Side-chain replacements in a minibinder against a TetR-family regulator

The target was a TetR-family transcriptional regulator from Propionibacteriales, or possibly one domain of that protein.

Target sequence: MSSRDRWLETGLAVLADEGIKAVTIERLCDDIGLSKGSFYHHFGGAGGYHTALLAYFEERETARYVAAAEAVPAGDARARLDHLKALVAGSDDSAALERAVRAWAAQDGVAREALERIDARRIGYLQQLLVEITGRRAEAADLARIVYLVLLGSYHVLPPVPLKDVERLWTRILATT

Starting sequence of the 78-residue helical minibinder: MSKKSKRKRKKEKLEERLEKRDKLLEKYMKKLDKVKDPEEMYEMFEEILKEAKEKGLSNNDAQYVMYKLKKEWKKLKK

Folding the sequences together gives this model.
């Protein structure tokens, strides 16, 4: 593992547990046992680190999921969607991280712009699959937004909605179409 | 348990997880040049998912390994 990945994985863990204000150069150096010089070599400063951290979040929580769904061989869009749902359902630690990134975006323009892009990418992929499943572009666009809003809401309702309940909600929503 | 003790425990678990994930990546990276087509790549992914689970790694860890392998495999096939 590269030291760059170590800095970014540690940052996501601190972010999920304690929020963006806890993600400081000093805290990361302390947690990893690496120098500030090493940090600056990889990221150039806190701003570069924040940009890299958001990109790493997008890779880990979006690009990897899309790639996994697309790896289903000879799979139609239904099989890909089912695989994607199973992967999301198996990610029980994602809620805290997802909440933390959105809290950060509420107060920071760089994080907000990253989340706008991430939301669009997630909805776009869901829409792509639903168009292929249903053959109905306008309805698929609405369904993709509904599916995504249910997931986001599940992270923020207290207590958080269990992932198996989210899957049941998705099944009910998709069955009415 | 104190705040420092909880942070140290979490750091050790993260380091252990990342080391296991990277060992898994290294293992399959050595086999990558033998993969001829997308179906063989998917078979390797199925093995990775199974092995990751046996080693106590998450689906996210397995996805990292598969994602890195797919990117590297595309380079080899150029």
């Amino acid at each position: 593992m590269s030291s760059r990945d170590r800095w970014l994985e540690t940052g996501l863990a601190v972010l999920a547990d304690e929020g963006i204000k806890a993600v400081t150069i000093e805290r990361l150096c302390d947690d990893i046992g690496l120098s500030k010089g090493s940090f600056y070599h990889h990221f150039g400063g806190a701003g570069g680190y924040h940009t890299a951290l958001l990109a790493y979040f997008e890779e880990r929580e979006t690009a990897r999921y899309v790639a996994a769904a697309e790896a289903v061989p000879a799979g139609d869009a239904r099989a890909r969607l089912d695989h994607l749902k199973a992967l999301v359902a198996g990610s029980d630690d994602s809620a805290a991280l997802e909440r933390a990134v959105r809290a950060w975006a509420a107060q920071d323009g760089v994080a907000r712009e990253a989340l706008e892009r991430i939301d669009a990418r997630r909805i776009g992929y869901l829409q792509q699959l639903l168009v292929e499943i249903t053959g109905r572009r306008a309805e698929a666009a609405d369904l993709a937004r509904i599916v995504y809003l249910v997931l986001l809401g599940s992270y923020h309702v207290l207590p958080p909605v269990p992932l198996k309940d989210v899957e049941r909600l998705w099944t009910r929503i998709l069955a009415t179409t | 348990m104190s705040k420092k003790s909880k942070r140290k425990r979490k750091k050790e678990k993260l380091e252990e997880r990342l080391e296991k994930r990277d060992k898994l990546l290294e293992k399959y990276m050595k086999k990558l040049d033998k993969v001829k087509d997308p179906e063989e790549m998917y078979e390797m992914f199925e093995e990775i998912l199974k092995e990751a689970k046996e080693k106590g790694l998450s689906n996210n860890d397995a996805q990292y390994v598969m994602y890195k392998l797919k990117k590297e495999w595309k380079k080899l096939k150029k």

The site was largely helical and drew on two parts of the target chain. One, from M1 to I32, was rich in charged side chains, while the other, from Y56 to D92, mixed charged residues with alanines and larger hydrophobic groups. All structures and changes in binding were computed, and none was checked by experiment. Each mutant was compared with the baseline, the best design up to that point. The first baseline was the starting design, which could not be placed on the target with confidence.

1. The E15G+L18Q mutant was assessed against the baseline, and its predicted binding was worse. Both positions lay in binder helix 1, and neither design had a reliable pose from which to read contacts. Glycine tends to destabilize helices and glutamine is more polar than leucine, so either replacement could have been responsible.

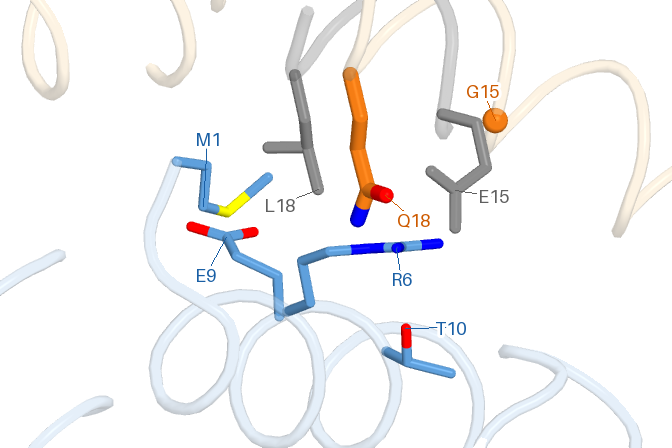
E15G+L18Q near target M1, R6, E9 and T10, with old side chains in gray, new ones in orange and target residues in blue. Here and below, any dashes link polar atoms that lie close in one sampled model; the text follows the consensus of the predictions, so the two can differ.

2. Introduced into binder helix 3, K68H left predicted binding about the same. Histidine is shorter than lysine and mostly uncharged, but the binder's position remained uncertain with either. The baseline was retained.

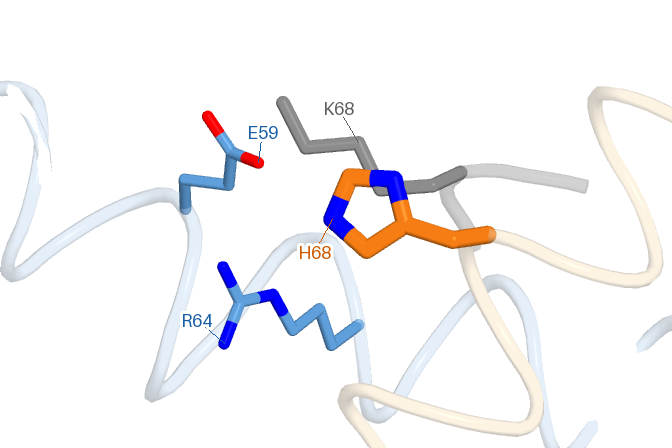
K68H with target E59 and R64.

3. The R7G replacement in binder helix 1 seemed to hurt predicted binding. No dependable contacts were available before or after it. The loss of a positive charge, the flexibility of glycine, or both might account for the decline.

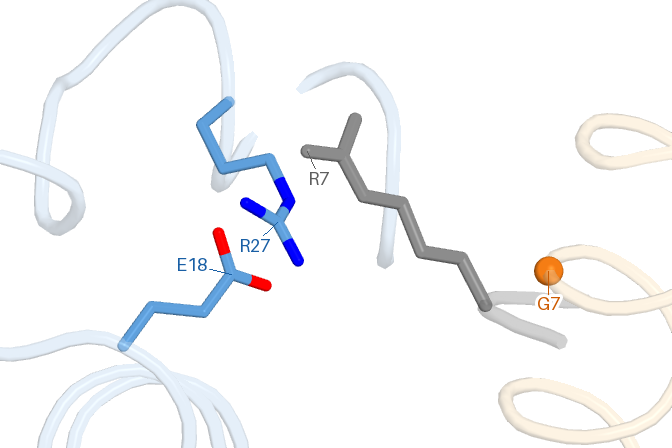
R7G with target E18 and R27.

4. The K10H mutant, also altered in helix 1, was predicted to bind about as well as the baseline, and it was not kept. The pose stayed unresolved, so the result said little about what this position might contribute in a well-defined complex.

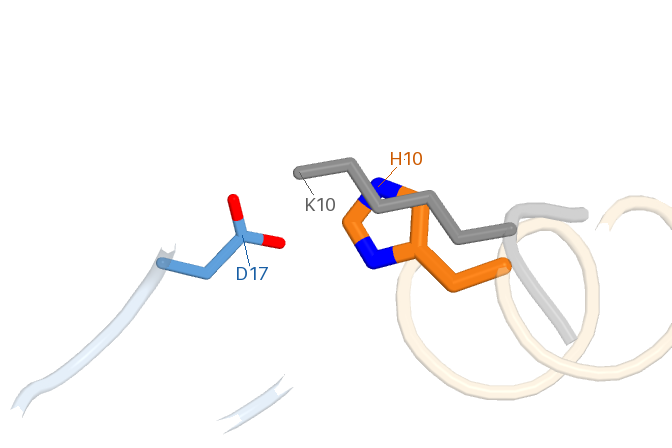
K10H with target D17.

5. Built into the baseline, L18N loosened predicted binding. There were again no trustworthy contacts, but this was the second unfavorable mutant with a polar amide at binder position 18, and here it acted alone. Leucine may have been preferable for its hydrophobic surface or its greater tendency to form a helix.

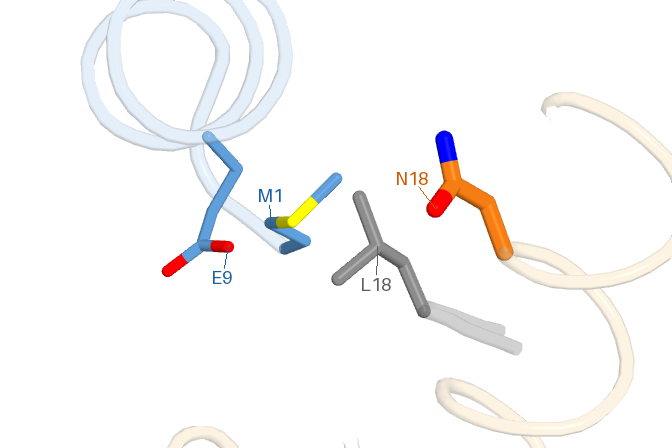
L18N with target M1 and E9.

6. The R7Q+D22F pair in binder helix 1 appeared to harm predicted binding, and the placement remained uncertain. Glutamine suits a helix far better than glycine, so the two results at position 7 were compatible with a need for arginine itself. The phenylalanine at position 22 could equally have caused this decline.

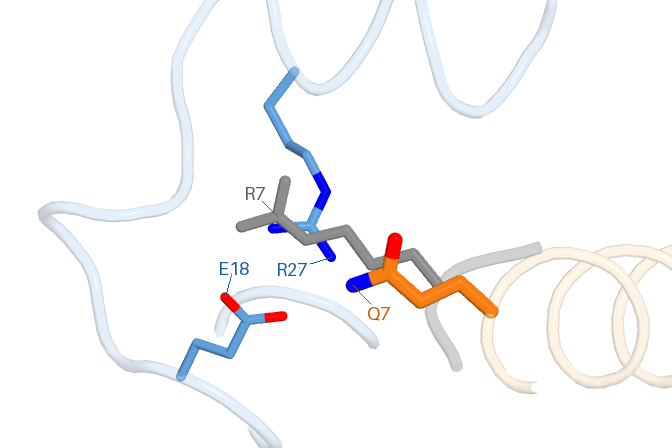
R7Q with target E18 and R27.

7. Set against the baseline, the E15D mutant was predicted to bind better. A confident pose emerged, in which D15 of binder helix 1 formed a salt bridge with target R6. Aspartate keeps the charge of glutamate on a side chain one methylene shorter, which may have held the carboxylate at a more suitable distance from the arginine. This mutant became the baseline.

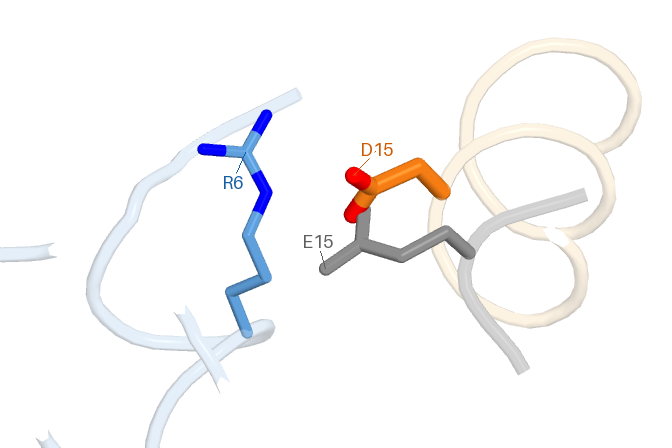
E15D with target R6.

8. Placed in binder helix 3, N59A weakened predicted binding. The asparagine had only grazed target G90, whereas alanine packed against it. Elsewhere, binder R7 gained a salt bridge with target E18, binder N60 gained a hydrogen bond to target E61, and binder R21 switched from target D5 to E9. Binder L14 and Y67 lost their packing on target E9 and A63, respectively. These mixed changes did not clearly explain the outcome, although an amide can bond to the backbone of a loop and a methyl group cannot.

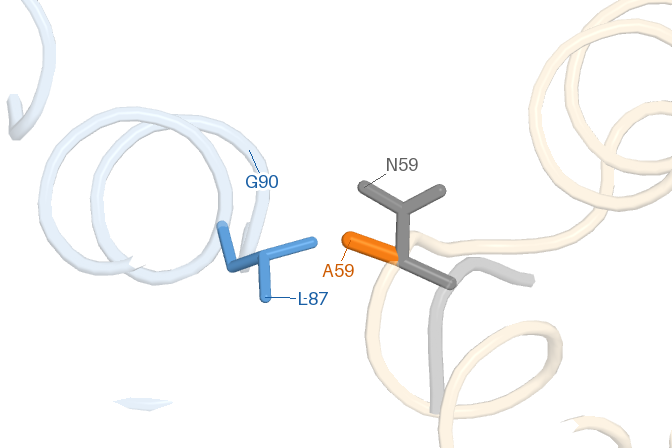
N59A with target L87 and G90.

9. The N60S replacement seemed to damage predicted binding severely. In helix 3, binder N60 had made only glancing contact with target R60, E61, R64 and Y65, yet with serine the confident pose disappeared. Such light contacts did not account for so large an effect. The asparagine may have helped to position the helix or to stabilize its beginning.

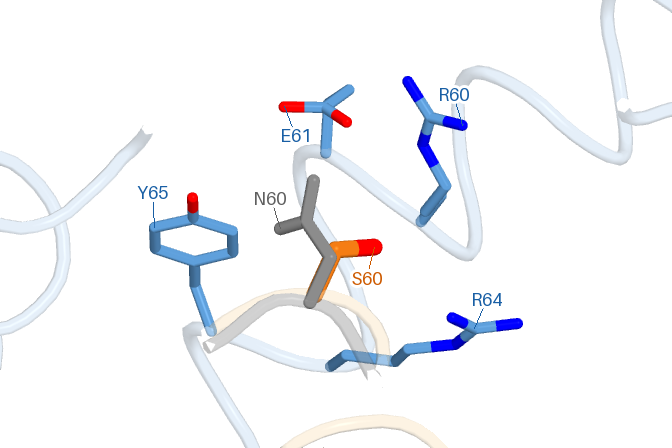
N60S with target R60, E61, R64 and Y65.

10. The Q63L mutant was compared with the baseline, and its predicted binding was far better. Glutamine in binder helix 3 had packed on target Y65, while leucine packed on R64, Y65 and L87. L49 of binder helix 2 also came to rest on target L87. An aromatic ring, a leucine and the aliphatic stem of an arginine offer a largely nonpolar surface, which probably suited leucine better than an amide. The shifts of binder R7, L14 and R21 seen with N59A recurred, so they were unlikely to explain the gain by themselves. The baseline became E15D+Q63L.

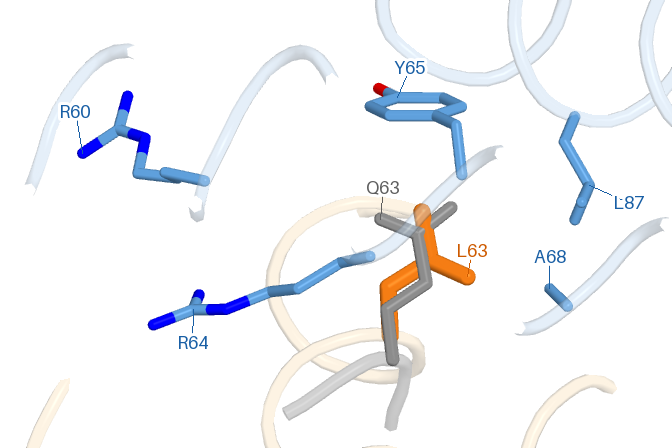
Q63L with target R60, R64, Y65, A68 and L87.

11. Introduced together, L14K+Y64F greatly loosened predicted binding. In helix 1, binder L14 had brushed target E9, T10 and A13, and the lysine instead formed a hydrogen bond to T10. In helix 3, binder residue 64 packed on target R64 with or without its hydroxyl. Binder L18 lost its packing on target E9, and the relief of like-charge approaches, between binder R17 and target R60 and between binder R21 and target R64, evidently did not compensate. Lysine may have disturbed the seating of helix 1, but neither replacement was tested alone.

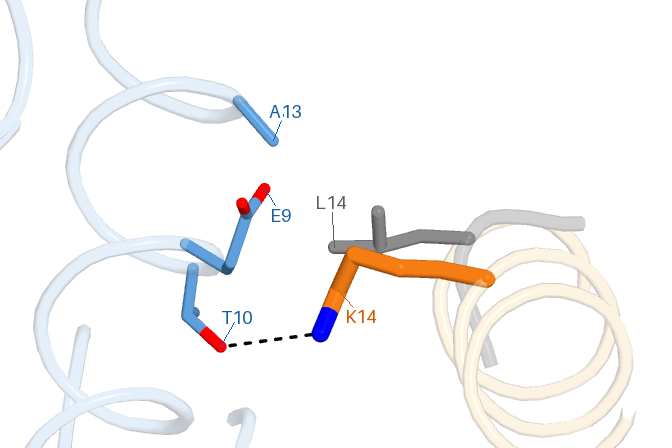
L14K with target E9, T10 and A13.

12. The R21H+D22L pair in helix 1 appeared very harmful to predicted binding. Binder R21 had formed a salt bridge with target E9, despite lying near the positive target R64. Binder D22 had packed on target M1 and formed a hydrogen bond to its backbone. The mutant could no longer be placed reliably. Histidine lacks the reach and steady charge of arginine, and a leucine side chain cannot form hydrogen bonds, so either loss may have mattered.

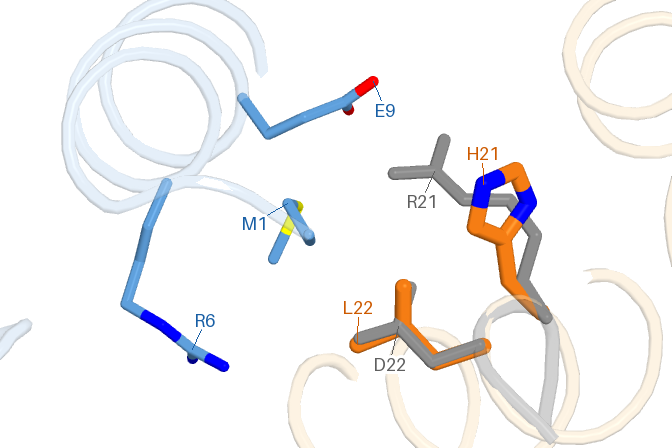
R21H+D22L laid onto the pose of the earlier design, with target M1, R6 and E9.

13. Judged against the baseline, the K11Y+E19D mutant, altered twice in helix 1, had better predicted binding. Binder K11 had packed only on target D31, whereas tyrosine covered R6, D31 and I32. Binder E19 had lacked a steady partner, whereas aspartate formed a salt bridge with target R6. Binder L14 regained its packing on target E9, binder L18 moved from target M1 onto R6, and binder R21 returned from target E9 to D5. Binder D22 lost its hydrogen bond to target M1. Enclosing target R6 with both nonpolar surface and negative charge probably helped, although the credit could not be divided between the replacements. Both were carried into the baseline.

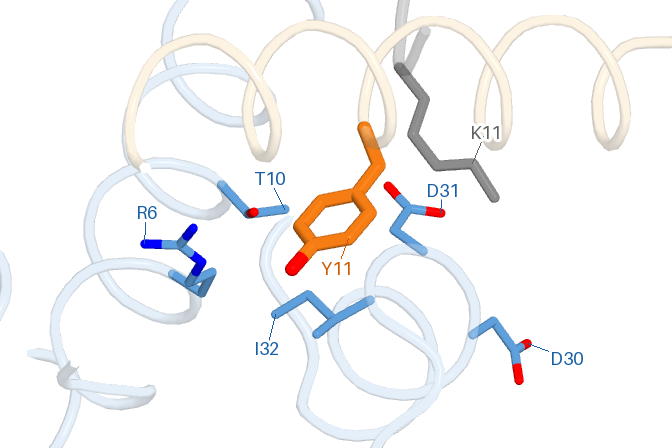
K11Y with target R6, T10, D30, D31 and I32.

14. Introduced into binder helix 2, Y42F preserved predicted binding at about the same level. Both rings packed on target A71, V72 and P73, and phenylalanine also reached H83. The hydroxyl therefore seemed dispensable, and the added contact brought no clear benefit. The baseline kept its tyrosine.

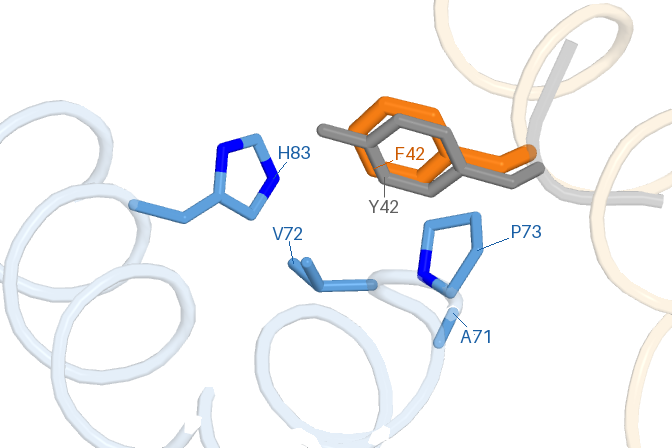
Y42F with target A71, V72, P73 and H83.

15. The L18E replacement in helix 1 seemed to hurt predicted binding greatly. Binder L18 had packed on target R6 and E9, while glutamate formed a salt bridge with R6 and packed on M1. Binder D22 recovered its hydrogen bond to the target M1 backbone, but binder Y11 lost its packing on target R6 and I32, and binder L14 lost target E9. Another carboxylate, close to binder D15 and D19 and target E9, may have crowded negative charge and displaced the helix. As with the earlier amides, a polar side chain appeared to be a poor substitute for this leucine.

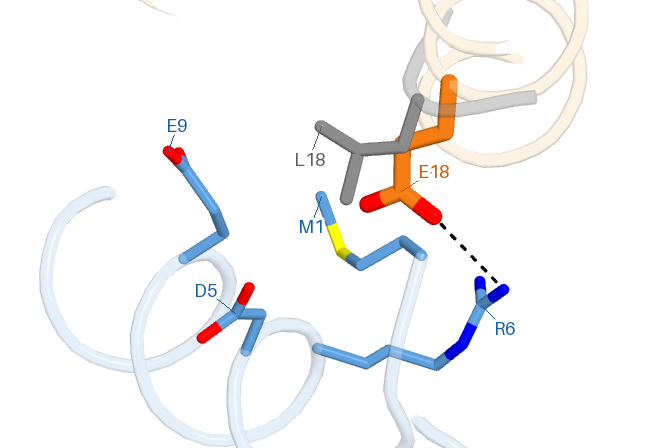
L18E with target M1, D5, R6 and E9.

The best design overall was K11Y+E15D+E19D+Q63L. It had a confidently modelled interface and was predicted to bind far better than the starting design.

Final sequence: MSKKSKRKRKYEKLDERLDKRDKLLEKYMKKLDKVKDPEEMYEMFEEILKEAKEKGLSNNDALYVMYKLKKEWKKLKK

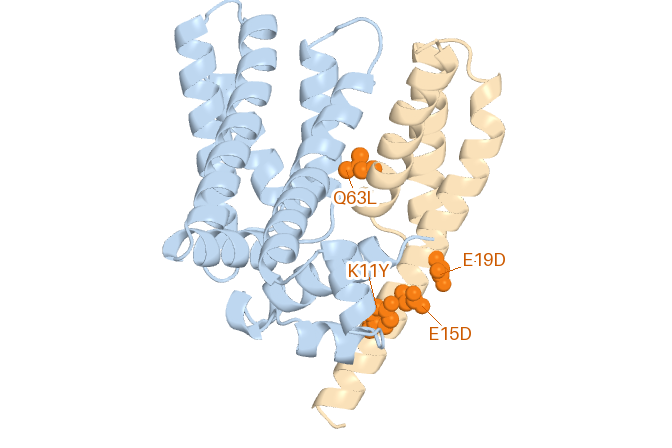
The whole final complex, with the target in pale blue, the binder in pale orange and side chains that differ from the start as orange spheres.

Against the charged N-terminal region of the target, the predictions favored a helix combining complementary charges with nonpolar packing. Target R6 was best met by aspartate at binder position 15, joined in the best design by another at 19, with tyrosine at 11 and leucine at 18 packed against it. Binder L14 and L18 lay on target E9. Around them, binder R7, K10, R17 and R21 paired with target E18, D17, E9 and D5, respectively, although their individual contributions were not established in this pose.

In the second region, the predictions favored leucine at binder position 63 against target R64, Y65 and L87, supported by binder L49. Asparagine was preferred to the smaller residues tried at binder positions 59 and 60, and in the final model N59 bonded to the backbone of target L87 and G90. Either tyrosine or phenylalanine served at binder position 42, over target A71 to P73. Binder F45, Y64, Y67 and K70 added contacts along the target helix from E59 to A71.

The predictions disfavored glycine at binder position 7 and the combinations R7Q+D22F, L14K+Y64F and R21H+D22L. They also argued against a polar or acidic residue at binder position 18, even one that offered the target a new salt bridge.